An alanine, offering nothing but a methyl group on the face of a helix, lay at the center of the site addressed on this nucleoside 2-deoxyribosyltransferase from Pseudomonadota. Its partner was a helical minibinder of 67 residues. Everything said here about structures and binding outcomes came from computed predictions, and none of it was measured.

Target sequence: MTAATLAASLGAAPAPALAHGAQGPSNVVSPQPLPIDDSRPRVFLGGSIDMGGAPDWQAAMTAALADMDVVILNPRRPDWNPNWRPEADEPEFRRQVEWELAALESADVIVMYFAPGTQSPISLLEMGLHARGGKLIVLAPEGFWRKGNVDITAQAYGVKQVQSLPELTAAVRDALSDAASKGRFAR

Starting binder sequence: QDFFDEELSPEFVEEIADMFTNAAFFLAYIRIKKQQGDHPSLEFIKYIYRKYFSPNATDEEIEALLQ

Structure prediction before any mutation:
Amino acid sequence: MTAATLAASLGAAPAPALAHGAQGPSNVVSPQPLPIDDSRPRVFLGGSIDMGGAPDWQAAMTAALADMDVVILNPRRPDWNPNWRPEADEPEFRRQVEWELAALESADVIVMYFAPGTQSPISLLEMGLHARGGKLIVLAPEGFWRKGNVDITAQAYGVKQVQSLPELTAAVRDALSDAASKGRFAR
Amino acid sequence: QDFFDEELSPEFVEEIADMFTNAAFFLAYIRIKKQQGDHPSLEFIKYIYRKYFSPNATDEEIEALLQ
Repeated sequence: MTAATLAASLGAAPAPALAHGAQGPSNVVSPQPLPIDDSRPRVFLGGSIDMGGAPDWQAAMTAALADMDVVILNPRRPDWNPNWRPEADEPEFRRQVEWELAALESADVIVMYFAPGTQSPISLLEMGLHARGGKLIVLAPEGFWRKGNVDITAQAYGVKQVQSLPELTAAVRDALSDAASKGRFAR
Repeated sequence: QDFFDEELSPEFVEEIADMFTNAAFFLAYIRIKKQQGDHPSLEFIKYIYRKYFSPNATDEEIEALLQ
């Protein structure tokens, strides 16, 4: 598929703003306050951040959701100071952890990408906290430090696993569409 | 700061390139990175765009999409 083909077909594209009155997702990046009054489906972009040189998959996922009317909860702070100590008495570290805990509780969909070459111990903790909730979608490809633990835990708790980044994107989009449908019915 | 530059290298983008199912998503990714204070080189943008979306795109065509 070429960009010229896409550009030509999108002259009258099915833009989300034409169909839904809102254009694209709201991007809530830590530590921005969680939107209390937003009823749209919420997705948390957990998993690997910068340990071991992980790519900014959160930005890529955000871009891949650009046509959806959703709230994206992104823990990847661009202003992170590496001198902040990972200790409970470090104010900015505590603020980040508390933000992540609240965001995970509020999410309708929780994405966990465990990038190859990373350890991501906090994402493993978060997966364990939320494995029973039916909201997790997990990708742990070969090369992730504890793929075996992720695989066995996901199997034991019925956590949805995918095998590639395209499958992850598709599963996330499907789950967000399902959440949007259910939210309308619950009203 | 240095890992932001690393994140915009062709090697890092190629690890996630399959998530960009169309050129519009790749261009949205570039805009997001620019908003974060990262400034991907035009040469890297041209490399990825030609490799994954339009091998025959001219410099002028790619530059116009970035306006």

That alanine, A60, shared a target helix with W57, A59, M61, T62, A63 and A64. The preceding loop supplied P55 and D56, and another target helix supplied L165 and P166. In the starting model, the binder's first helix presented F12, I16, D18 and M19, the following loop added F20, and its second helix contributed F25, A28, Y29, I32, K33 and Q36. Every substitution was made in the binder, and each design was compared with its parent, the best design up to that point.

The first design, I32→W in the second helix, was predicted to be severely damaging. Isoleucine had rested against target A59, T62 and A63, whereas the tryptophan variant could not be placed reliably on the target. Such short target side chains bring a partner close to the helix backbone, which probably left too little room for an indole ring.

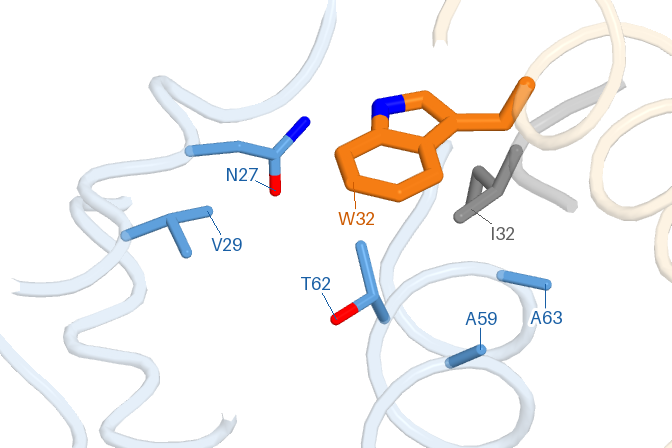
I32→W near target A59, T62 and A63, with the old side chain in gray, the new one in orange and target residues in blue. The close-ups each come from a single predicted structure, whose polar contacts are dashed; some don't hold up in repeat predictions, and the text doesn't count them.

F53→M, in the binder's third helix, brought a large predicted loss. The phenylalanine had made no consistent contact with the target, yet its replacement left the binding mode uncertain. The contacts did not explain this, although the ring may have supported the binder's own fold.

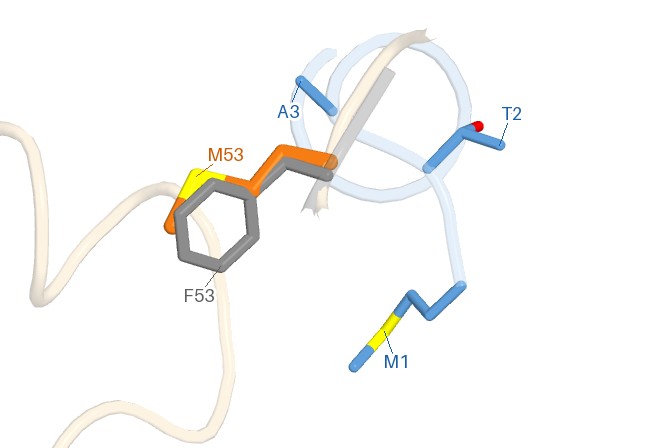
F53→M, shown with target M1, T2 and A3.

With F20→R, in the loop after the first helix, the design greatly underperformed its parent in silico. The ring had covered target A60, and with arginine no dependable complex emerged. An alanine methyl offers a charged group nothing in exchange for lost water, a likely reason for the mismatch.

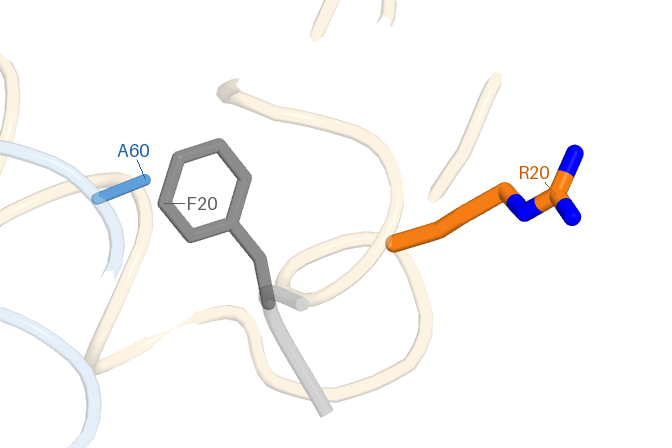
F20→R beside target A60.

K33→G in the second helix was predicted to be damaging. The lysine had formed a salt bridge with target D56, and the glycine variant had no well-defined position on the target. Glycine both removes the charge and tends to loosen a helix, so either effect could have contributed.

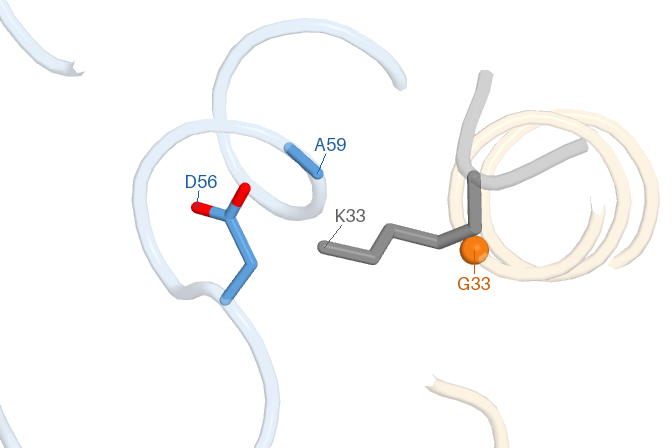
K33→G with target D56 and A59.

Y29→F, a turn earlier on the same helix, gave a predicted gain. Both rings lay against target A59 and A60, although the binder shifted and its F25 lost contact with target A63. The only chemical difference was the hydroxyl, which suggested that these methyl groups were better matched by a ring with no polar tip to satisfy. This design became the parent.

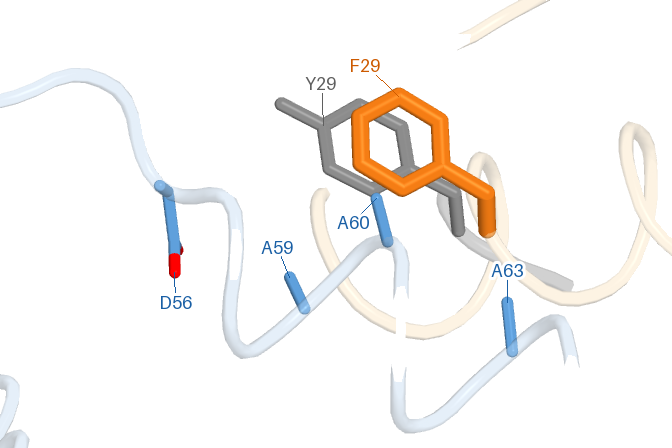
Y29→F among target D56, A59, A60 and A63.

The design combining I16→F + F25→Q + S41→F outperformed that parent in silico. In the first helix, I16 had by then touched only target A60, while F16 reached target P55 as well. In the second helix, F25 had leaned on target P16, A64 and D67; Q25 kept the A64 contact and added a hydrogen bond to that residue's backbone. Binder position 41, in a loop, had no lasting target contact in either form.

The binder also moved. Its E7 gained a hydrogen bond to the backbone of target G53, its L8 met target P55, and its F12 met target A54. In exchange, binder F20 left target A63 and A64, and binder A24 left target P16. Fuller engagement of the target loop from G53 to P55 plausibly accounted for the gain, but no single substitution could be credited. All three were carried forward with F29 in the new parent.

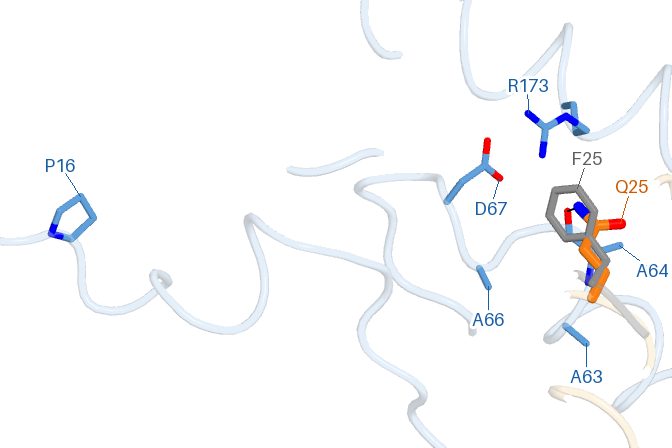
F25→Q with target P16, A63, A64 and D67.

D38→E, in a binder loop, produced a predicted loss. Neither acid contacted the target consistently, but binder E7 lost its hydrogen bond to target G53 and binder F12 separated from target A54. How one added methylene caused these changes elsewhere was not evident from the contacts.

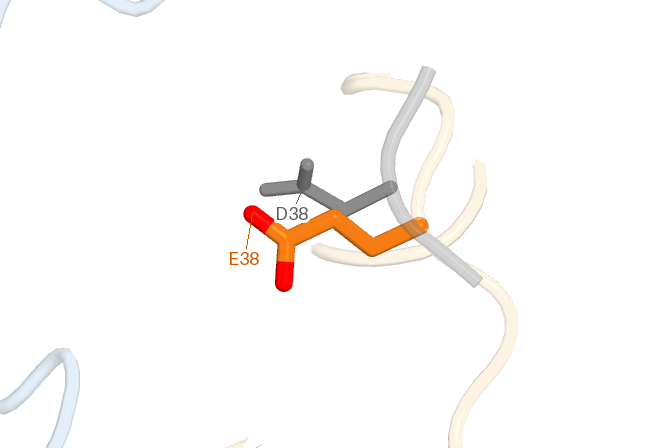
D38→E, with no target residue near enough to be drawn.

E6→D, in the loop near the binder's amino terminus, was predicted to be tolerated. Neither side chain had a regular partner on the target, so shortening it while keeping the charge presumably disturbed little. With no clear advantage, the substitution was not retained.

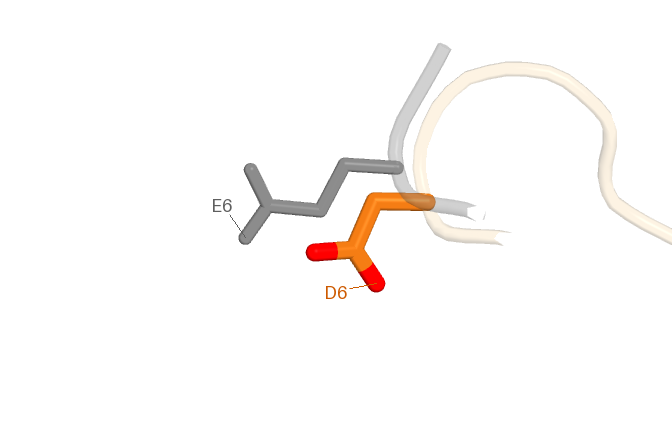
E6→D, with no target residue within drawing range.

A large predicted loss followed M19→T in the first helix. Methionine had spanned target A60, M61 and L165, bridging two target helices, and the threonine variant found no convincing binding mode. Short, polar and branched near the backbone, threonine probably could not fill the space reached by a long, flexible, nonpolar chain.

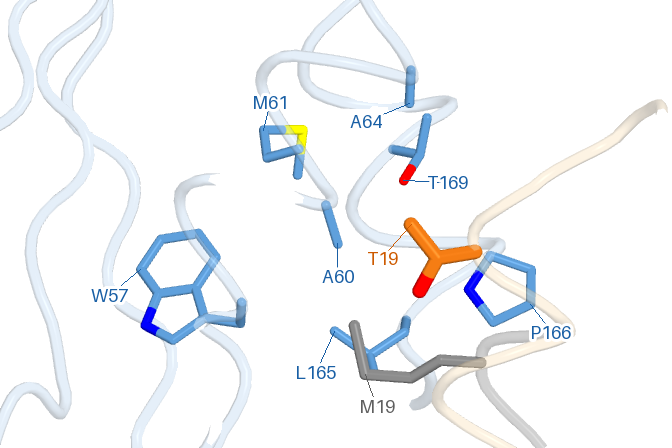
M19→T amid target W57, A60, M61 and L165.

E15→I, also in the first helix, underperformed by a wide margin in silico. Glutamate had lain along target S164, L165 and P166 and accepted a hydrogen bond from the L165 backbone, whereas isoleucine only grazed L165. The binder shifted, bringing its F16 against target D56, W57 and L165 while its E7, L8 and F12 lost their respective contacts with target G53, P55 and A54. The backbone hydrogen bond, which an isoleucine side chain cannot make, may have held the helix in register.

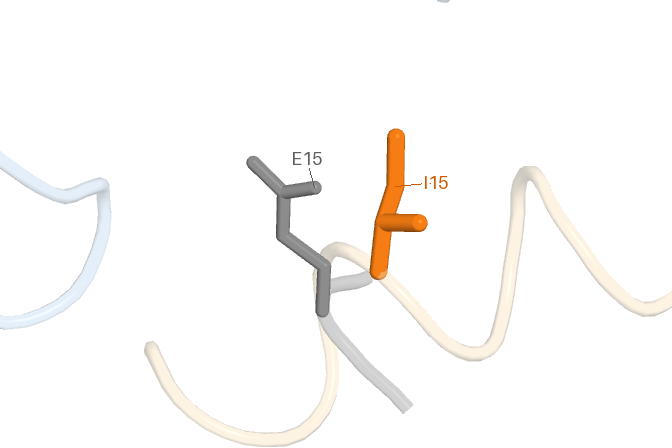
E15→I, with the earlier binder overlaid on the new pose and no target residue close enough to be drawn.

For T21→E, in the loop between the first two helices, the prediction was essentially neutral. Threonine had made no persistent target contact, and glutamate just brushed target R173 as the binder repositioned. Opposite charges that meet so loosely are probably worth little in water. The parent stayed as it was.

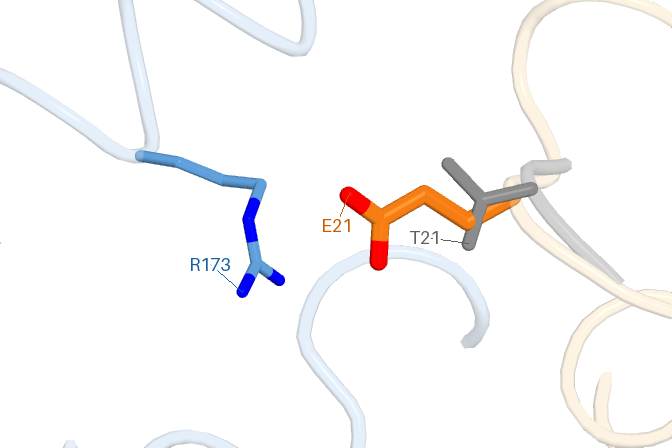
T21→E near target R173.

F29→W was predicted to be strongly damaging. Tryptophan kept the contacts with target A59 and A60 and extended to target P55, but binder F12 and E15 both lost their packing against target L165. The larger ring seemed to gain its extra contact at the expense of the first helix's fit.

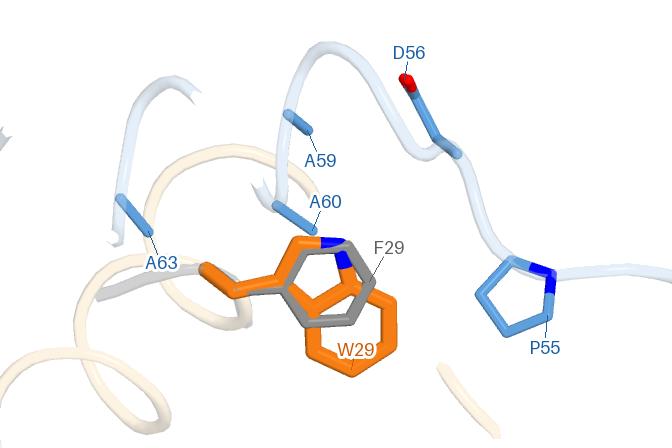
F29→W with target P55, A59 and A60.

Together, M19→T + F29→W + Q36→M gave a large predicted loss. In the parent, M19 had joined target A60, M61 and L165, F29 had covered target A59 and A60, and Q36 had touched target P78; the variant had no trustworthy placement. The first two substitutions had each been damaging alone, so nothing separate could be concluded about methionine at position 36.

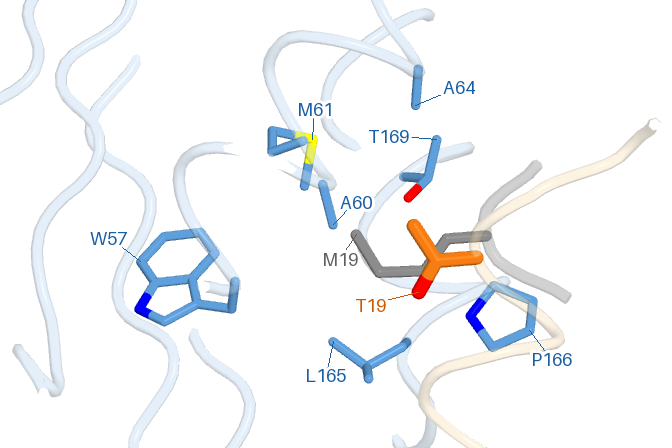
M19→T from the combined design, with target A60, M61 and L165.

The F29→L design fell far short of its parent in silico. Leucine still touched target A59 and A60, but the binder moved, gaining contacts from its F20 to target A64 and its F41 to target D56. Meanwhile its E7, L8 and F12 parted from target G53, P55 and A54, respectively. With tyrosine, tryptophan and leucine all less favored, position 29 appeared to need the particular size and flat, nonpolar shape of phenylalanine.

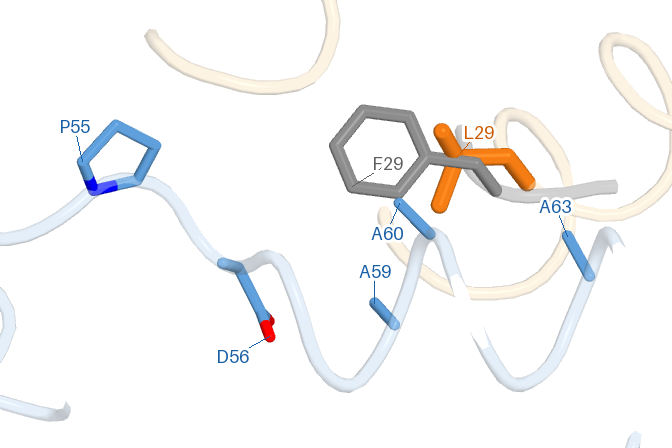
F29→L with target P55, D56, A59 and A60.

F12→I + E15→Q + M19→L, all in the first helix, was predicted to be highly damaging. F12 had contacted target A54, P55 and L165, E15 had hydrogen-bonded to the backbone of target L165, and M19 had reached target A60, M61 and L165. The variant could not be positioned with any assurance. Each exchange looked conservative, but together they removed a ring, a charge and an unbranched chain, and their effects could not be separated.

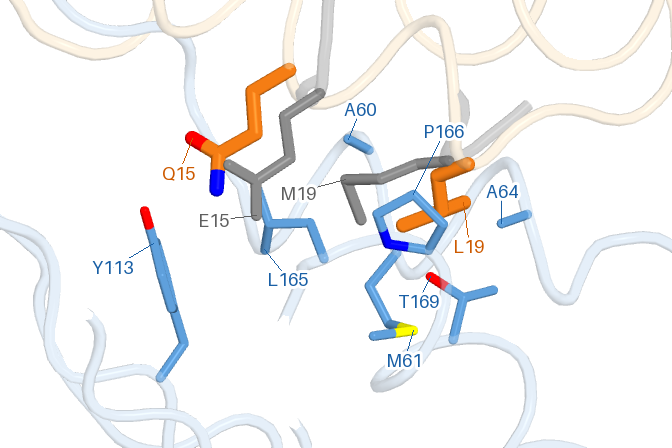
M19→L and E15→Q with target A60, M61, L165 and P166.

On its own, F12→L led to a predicted loss. Where the ring had spanned target A54, P55 and L165, leucine made only glancing contact with P55. As the binder shifted, its F16 met target W57 and L165 and its F20 met target A63. However, binder E7 and L8 let go of target G53 and P55, and binder K33 no longer packed against target D56. A broad aromatic face apparently seated this end of the helix better than a smaller aliphatic group.

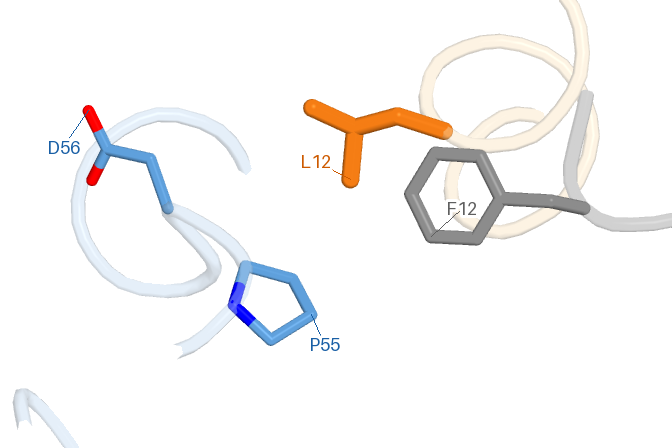
F12→L beside target P55 and D56.

The design bearing E7→F + F16→A + Q36→N markedly underperformed in silico. Phenylalanine at position 7 lost the hydrogen bond to target G53 and found no stable replacement. Alanine at 16 gave up target P55 and scarcely reached target A60, while asparagine at 36 preserved the contact with target P78. In the altered arrangement, binder F12 traded target A54 for D56 and W57, and binder E15 lost its hydrogen bond to target L165. The contacts pointed toward positions 7 and 16, though neither substitution was tested alone.

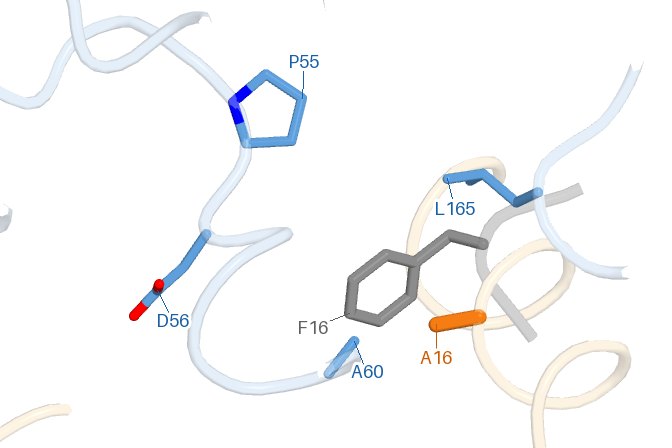
F16→A with target P55, D56, A60 and L165.

F16→N + A24→D + F29→Y resulted in a large predicted loss. F16 had covered target P55 and A60 and F29 target A59 and A60, while binder A24 had no regular target contact. No reliable complex was obtained for the variant. Adding polarity around target A60 was a plausible cause, consistent with the earlier comparison of tyrosine and phenylalanine, but the new aspartate could also have played a part.

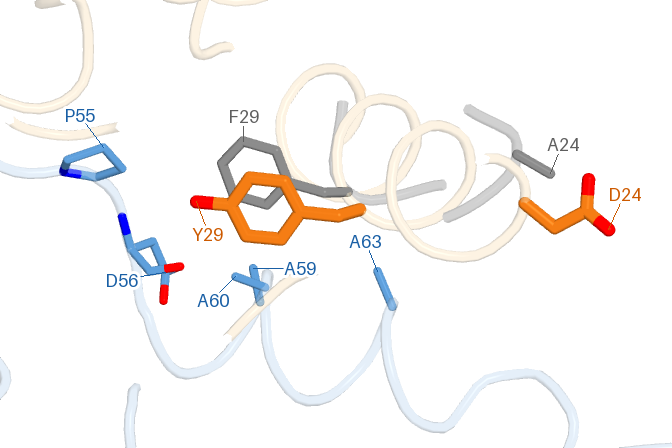
F29→Y and A24→D with target P55, D56, A59 and A60.

The best design overall therefore carried I16→F + F25→Q + Y29→F + S41→F. It far outperformed the starting binder in silico, and its interface was modelled with confidence.

Final binder sequence: QDFFDEELSPEFVEEFADMFTNAAQFLAFIRIKKQQGDHPFLEFIKYIYRKYFSPNATDEEIEALLQ

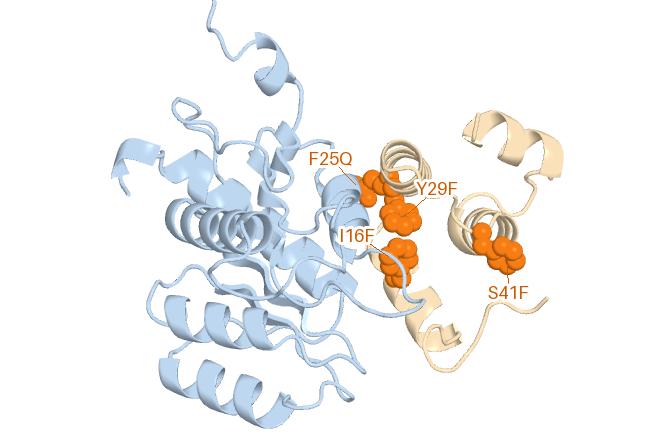
The whole final complex, with the target in pale blue, the binder in pale orange and the side chains that differ from the start as orange spheres.

For this target, the predictions favored a closely fitted nonpolar cover over A60 and its neighbors. On the binder, that meant phenylalanine at 29 and 20, a compact isoleucine at 32, and methionine at 19 reaching toward target M61 and L165. Phenylalanine at 12 was preferred against target A54 and P55, and phenylalanine at 16 belonged to the same surface, although it was only tested in combinations. Around this cover, the predictions favored polar side chains with definite partners: binder E15 at the backbone of target L165, and binder K33 at target D56. Backbone hydrogen bonds from binder E7 to target G53 and from binder Q25 to target A64 also featured in the best design, without separate evidence for either.

The changes to avoid, by these predictions, were tryptophan at binder position 29 or 32, leucine in place of the rings at 12 or 29, arginine at 20, threonine at 19, and removal of the polar anchors at 15 and 33. Distance from the interface was no guarantee of freedom, since positions 6 and 21 tolerated the substitutions tried but positions 38 and 53 did not.